Researcher: The target is an SRPBCC domain-containing protein from Actinacidiphila, or possibly one domain of it: MTSDNSYTKTLSLAATREEVFAALTDPDQVTAWWSAKSTTGSGETGGELQITFGTEEQPTVMRVLAAHRPDVVVWEVTSSPLIPDWEGTRPTFTMTTTDGGCRLDFTHHGLVPTLECFELCNVDWRRFLVRLGAHAEQHG

The starting design is a 74-residue minibinder: SRPERRFVELVREYLALRIEDAGSAEALRGYTPAEMRRLARNAMWFVRMNMKPEDAFELPEDELVALIRRILAE

Predicted complex (target, then binder):
Amino acid sequence: MTSDNSYTKTLSLAATREEVFAALTDPDQVTAWWSAKSTTGSGETGGELQITFGTEEQPTVMRVLAAHRPDVVVWEVTSSPLIPDWEGTRPTFTMTTTDGGCRLDFTHHGLVPTLECFELCNVDWRRFLVRLGAHAEQHG
Amino acid sequence: SRPERRFVELVREYLALRIEDAGSAEALRGYTPAEMRRLARNAMWFVRMNMKPEDAFELPEDELVALIRRILAE
């Protein structure tokens, strides 16, 4: 069981749940909002995403534990050469319909304040969750 | 050189984001040596994620700490 002090962020988005779900499960969309070099694989349950960033040749690998259309996506980080502290952690996205579009509840289970990468990850998730939302609003 | 300039730009970018979170550059300037080394390691991770492969450039941790201290003192 991960600590209750795992990184959490809530955003109110104009995008629908379906638009956010698509942004999380389509590899080309993941590349776009995360500003990756490339993303390959499958974003569906049981699949695996390989996301390559920056100067690194080895991808960050996400096993897709759950992709329950349109409201839940759970990844497990199985390989993270850029940020080794991520291995075994679980970025978790939950989308709830609102009057204006969608509430995104994000929890990165296992990303806790005592990890070496925490401050970097805090600034990065803040930036990239906003980009995810902006991307989903344009792509629907 | 161009790779070195891009490296410094990315370090400055990361520090600006951290200053926003901390509320001031002064908060970061007050870091202990251990906290400063952690800040430098995180800055290096930020650089690696955002630097293009053709522009790859790195500094040893001690030199990066010195760079960060100079930037924060501006």

Where do they meet?

Modeller: Mainly along a helical stretch of the target, where hydrophobic Leu120 and Val123 lie between acidic Glu116 and Glu119 and basic Arg126 and Arg127. The binder's first and third helices cover it, and the loop after the third meets the target's Gly54 and Thr55. All structures and outcomes here are computed, with no binding measurements behind them.

Researcher: Would E20D make a stronger or weaker binder?

Modeller: Much weaker, by prediction. The binder's Glu20, in the first helix, forms a salt bridge with the target's Arg126. Aspartate keeps the charge but is a carbon shorter and less suited to helices. Either might matter, but the mutant has no reliable docking position to inspect.

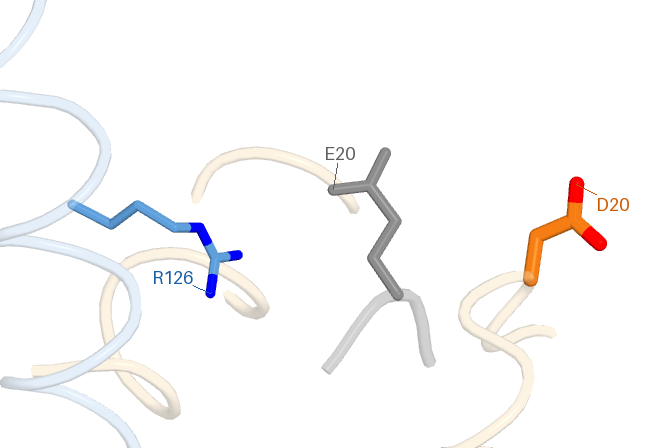
E20D laid onto the earlier design's pose near Arg126, with the old side chain gray, the new one orange and target residues blue. The close-ups each come from a single predicted structure, whose polar contacts are dashed; the text goes by what most predictions agree on, which may be fewer bonds.

Researcher: How does R18F compare with the current lead, our starting design?

Modeller: It probably underperforms by a wide margin. The binder's Arg18, also in the first helix, rests against the target's Glu119. A rigid, uncharged ring plausibly suits that acidic neighbour poorly, though the complex is too uncertain to show it.

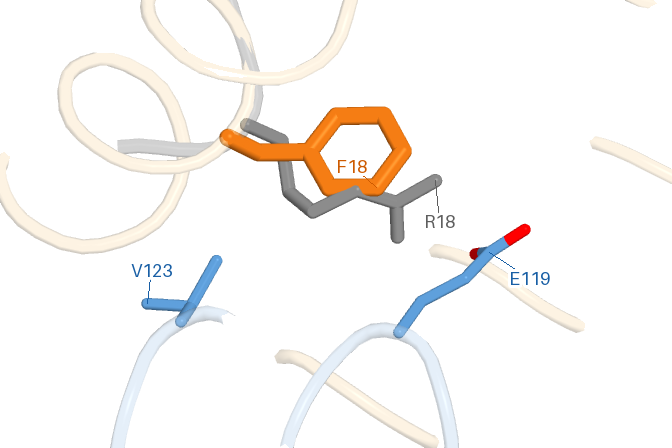
R18F with the target's Glu119 and Val123.

Researcher: Does M51E bind less well than the current lead?

Modeller: Yes, it is predicted to. The binder's loop residue Met51 packs against the target's Thr55 and shares a backbone hydrogen bond with it. Glutamate still packs and hydrogen-bonds there, but the backbone-to-backbone pairing disappears, both here and at the binder's Arg48. The new bond may be poor compensation.

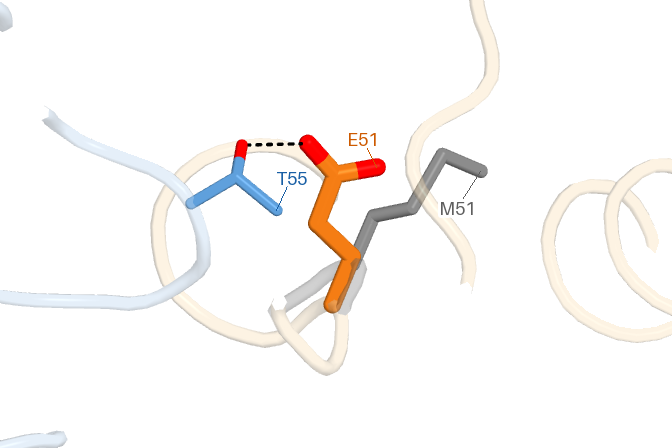
M51E with the target's Thr55.

Researcher: Is Y14K stronger or weaker?

Modeller: Far weaker in the model, with no dependable bound arrangement. The binder's Tyr14, in the first helix, covers the target's Leu120 and Val123. Lysine offers a thin, charged chain where a broad ring presumably shields that hydrophobic patch.

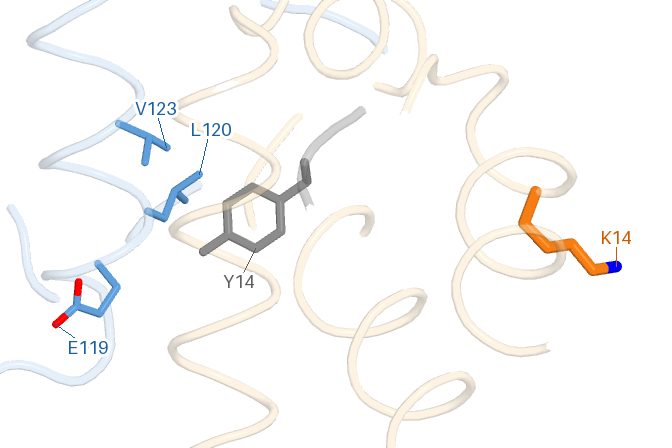
Y14K laid onto the earlier design's pose near the target's Glu119, Leu120 and Val123.

Researcher: Evaluate L17I+F46L against the current lead.

Modeller: It likely falls far short. The binder's Leu17, in the first helix, contacts the target's Val123 and Arg127, while its Phe46, in the third, contacts Leu120 and Arg127. Both swaps stay hydrophobic, yet the mutant cannot be placed with confidence. Altered branching or the lost ring could be responsible, and the two cannot be separated.

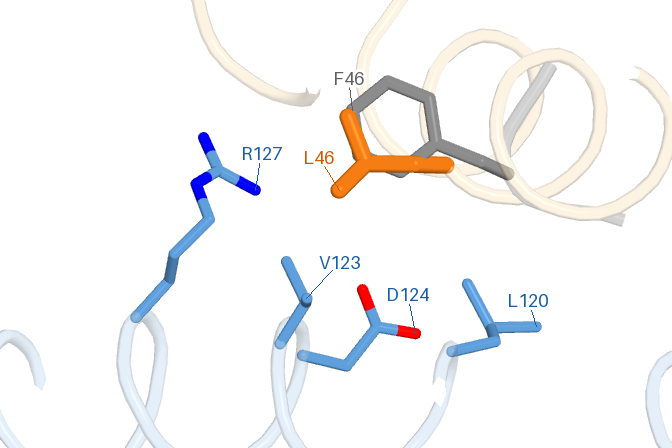
F46L with the target's Leu120, Val123, Asp124 and Arg127.

Researcher: Does Y14N bind less well?

Modeller: Yes, far less well by prediction, again without a trustworthy pose. Small, polar asparagine would offer little cover for the target's Leu120 and Val123. Together with lysine, it suggests that binder position 14 needs a large hydrophobic surface.

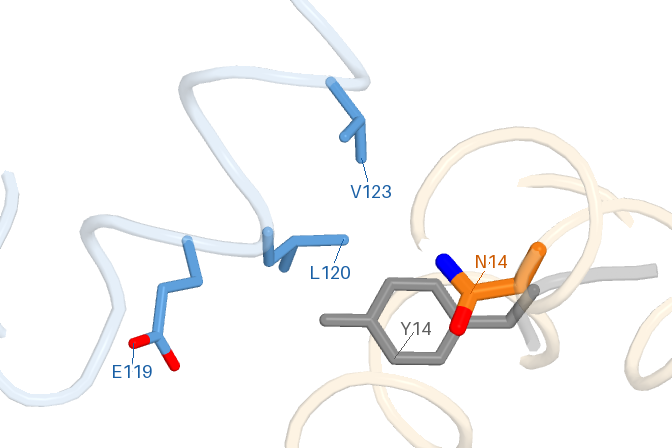
Y14N with the target's Glu119, Leu120 and Val123.

Researcher: Would you call N42Q+K52A stronger or weaker?

Modeller: Stronger, as modelled, so it becomes the current lead. The binder's Asn42, in the third helix, hydrogen-bonds to the target backbone at Glu116 and Leu120. The longer glutamine keeps the Glu116 bond and the packing on Leu120, but trades the other bond for one to Glu119. Binder loop position 52 only grazes the target's Thr55, before and after.

Elsewhere, the binder's Arg38 gains a salt bridge to Glu119 and its Arg48 reaches Leu82, while its Met49 leaves Phe53. The visible changes point toward glutamine, but neither swap is tested alone.

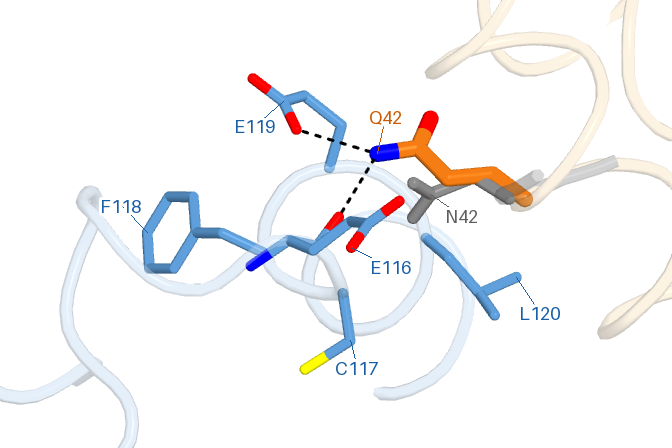
N42Q with the target's Glu116, Glu119, Leu120 and their neighbours.

Researcher: How does R38A fare against this new lead?

Modeller: It probably does much worse. From the third helix, the binder's Arg38 bonds to the target's Leu115 backbone, packs on Glu116 and pairs with Glu119. Alanine makes no lasting contact, and the binder's Arg48 loses Leu82. Leaving this edge of the site untouched appears costly.

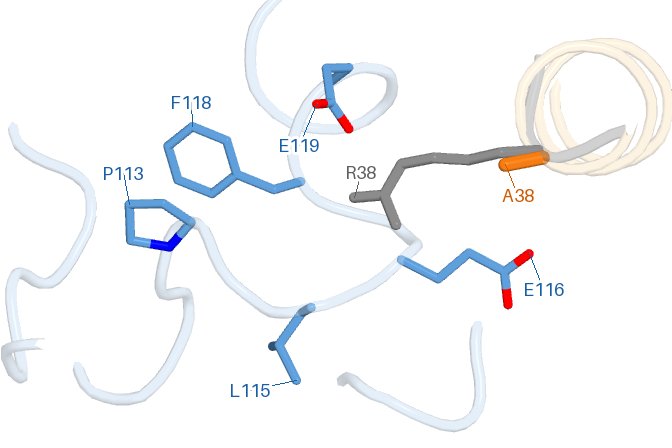
R38A with the target's Leu115, Glu116, Glu119 and their neighbours.

Researcher: Does M44Q bind less well?

Modeller: No, it is expected to bind about as well. Neither residue at this third-helix position consistently touches the target, which may explain the tolerance. The binder's Arg38 gains a salt bridge to the target's Glu116, while contacts with the target's Asn122, Leu82 and Gly54 drop away. The lead stays.

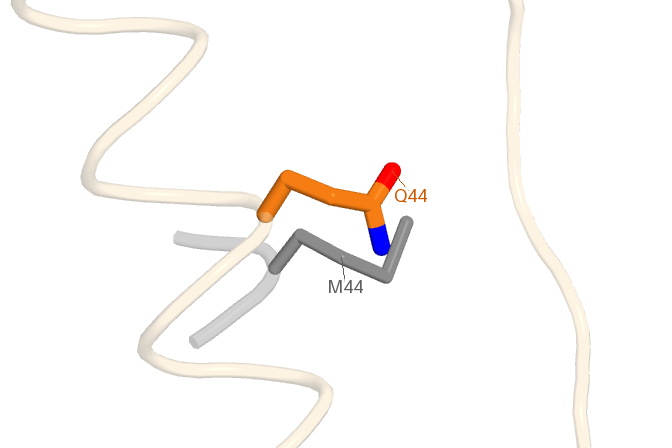
M44Q, with no target residue close enough to be drawn.

Researcher: Is N50Q stronger or weaker?

Modeller: Neither; the prediction is comparable, and the swap is not kept. The binder's Asn50, ending the third helix, has no steady partner, and glutamine merely brushes the target's Arg127. The same contacts with Asn122, Leu82 and Gly54 lapse, again at little apparent cost.

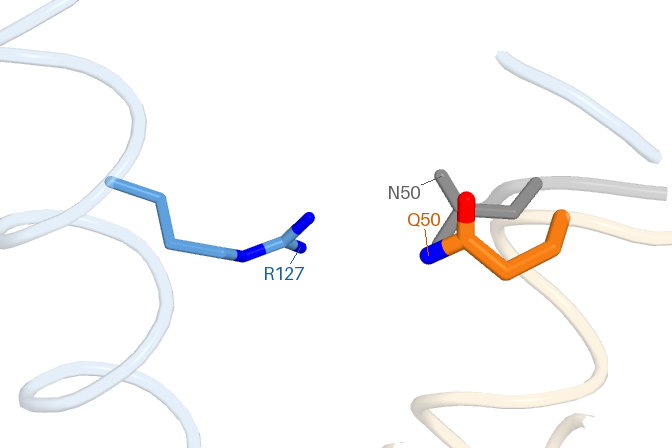
N50Q with the target's Arg127.

Researcher: Assess R38M+P53S against the current lead.

Modeller: It likely underperforms badly. Methionine at binder position 38 still packs on the target's Glu116, but loses the Leu115 hydrogen bond and Glu119 salt bridge. In the binder's loop, Pro53 packs on the target's Gly54, whereas the more flexible serine only skims that region. The binder's Met49 regains Phe53, but the net loss cannot be assigned to either swap.

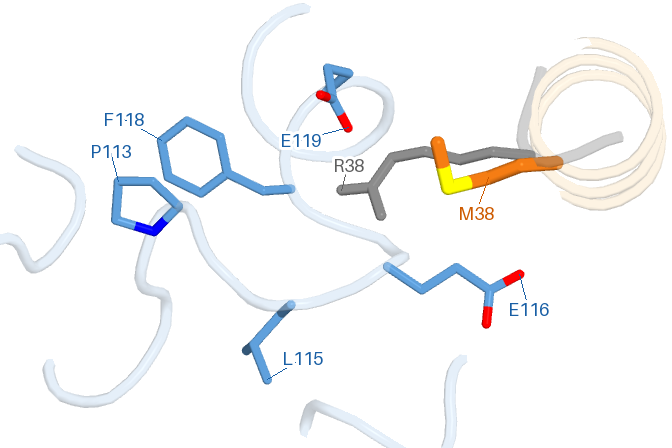
R38M with the target's Leu115, Glu116, Glu119 and their neighbours.

Researcher: Does W45I bind less well?

Modeller: No, it is predicted to bind better, and becomes the current lead. The binder's Trp45, in the third helix, lies against the target's Glu116, Cys117 and Leu120. Isoleucine keeps Leu120 and exchanges the others for Leu82 and Ile83, an all-hydrophobic set of partners.

The smaller side chain may let the helix settle more snugly. The binder's Arg38 and Arg48 gain salt bridges to Glu116 and Glu56 respectively, and its Met49 packs on Phe53, although its Asp21 loses a hydrogen bond to Asn122.

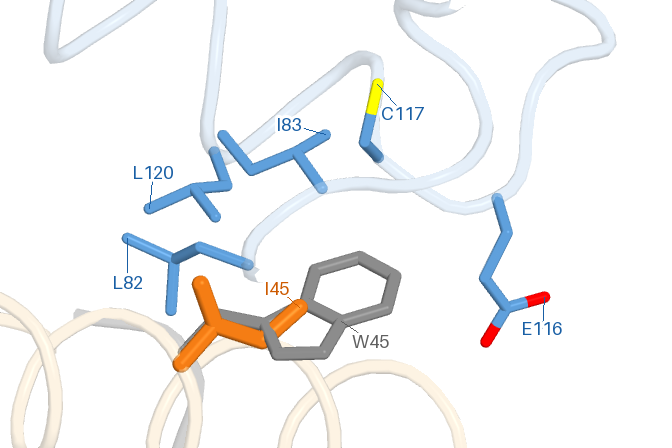
W45I with the target's Leu82, Ile83, Glu116, Cys117 and Leu120.

Researcher: Would R38K+Q42K be stronger or weaker?

Modeller: Much weaker, according to the model. The binder's Lys42 keeps the bond to the target's Glu116 backbone and forms a salt bridge with Glu119, but Lys38 holds none of arginine's contacts. The binder's Arg41 loses its salt bridge to Glu116 and its Ile45 leaves Leu82, despite some gains along the first helix. The lysines might compete for Glu119, though neither is isolated here.

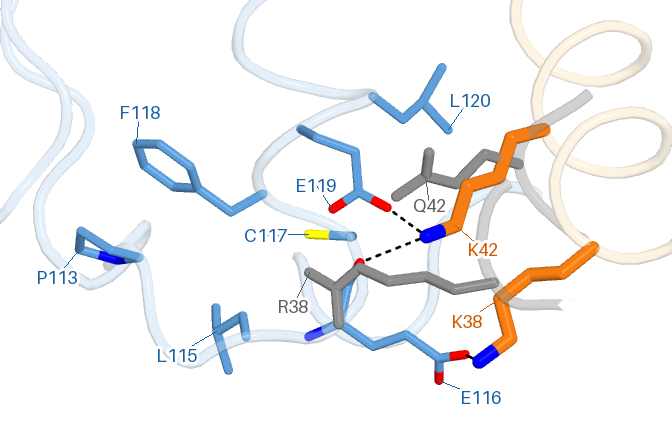
Q42K and R38K with the target's Leu115, Glu116, Glu119, Leu120 and their neighbours.

Researcher: How does R18V compare with the current lead?

Modeller: It probably underperforms. Valine gives up the binder's contact with the target's Glu119 and hardly reaches Val123. The binder's Asp21 recovers Asn122, but its Arg38 loses the Glu116 salt bridge. As with phenylalanine, the result suggests that a long, flexible, positive side chain fits better beside Glu119.

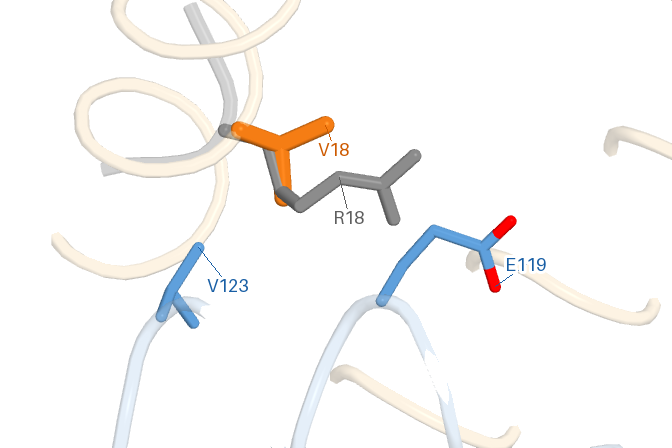
R18V with the target's Glu119 and Val123.

Researcher: Does L17E bind less well?

Modeller: No, the model favors it, making it the current lead. The binder's Leu17 packs on the target's Val123 and Arg127. Glutamate still packs on Val123 and adds salt bridges to Arg126 and Arg127, so it seems to serve both the hydrophobic patch and its positive rim.

The binder's Asp21 also regains Asn122, its Met49 reaches Phe128, and its Arg38 exchanges the Glu116 salt bridge for a bond to that residue's backbone.

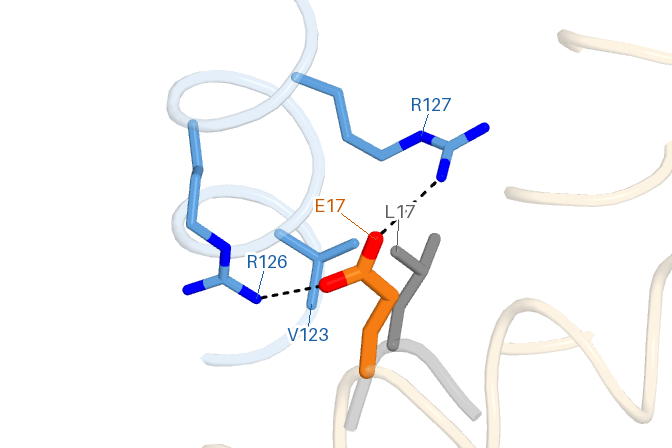
L17E with the target's Val123, Arg126 and Arg127.

Researcher: Is R38V stronger or weaker?

Modeller: Neither; predicted binding is about the same, and the lead keeps arginine. Valine packs on the target's Glu116 but loses the backbone bonds to Leu115 and Glu116 and the Glu119 salt bridge. The contacts don't explain why that costs so little. Residual packing, which alanine lacked, may help, or the improved lead may depend less on this position.

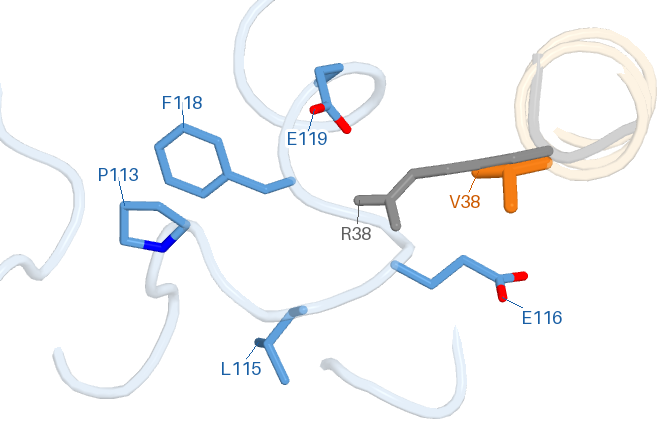
R38V with the target's Leu115, Glu116, Glu119 and their neighbours.

Researcher: Which design is best overall?

Modeller: The one carrying L17E+N42Q+W45I+K52A, which has a confidently modelled interface and is predicted to bind far better than the start: SRPERRFVELVREYLAERIEDAGSAEALRGYTPAEMRRLARQAMIFVRMNMAPEDAFELPEDELVALIRRILAE

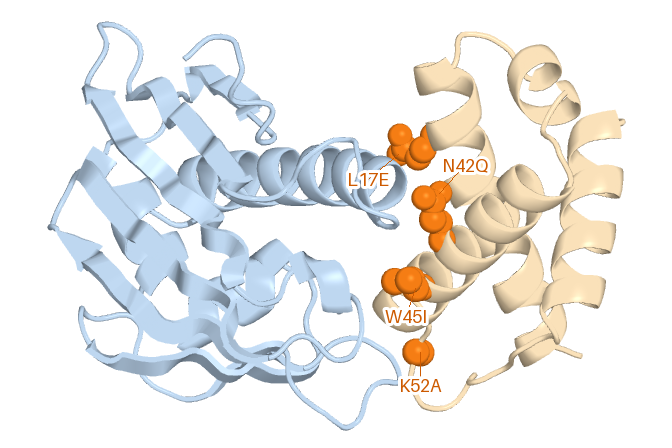
The final complex, with the target pale blue, the binder pale orange and side chains that differ from the start as orange spheres.

Researcher: What does this target want from a binder?

Modeller: The predictions favor a hydrophobic centre with matched charges on either side. The binder's Tyr14 and Phe46 cover the target's Leu120 region, while Ile45, preferred over bulky tryptophan, and Met49 extend that packing toward Leu82.

Facing the target's Arg126 and Arg127, they favor acidic binder residues, especially Glu17, accompanied by Glu13 and Asp21. Facing Glu116 and Glu119, they favor the binder's Arg18, Arg41 and hydrogen-bonding Gln42, though glutamine arrived together with Ala52. Position 38 appears to need some contact, with arginine and valine comparable in the final design. Positions 44 and 50 tolerate glutamine.

They argue against lysine or asparagine at binder position 14, phenylalanine or valine at 18, aspartate at 20, alanine at 38, paired lysines at 38 and 42, and glutamate at 51, which disturbs backbone pairing with the target's Thr55.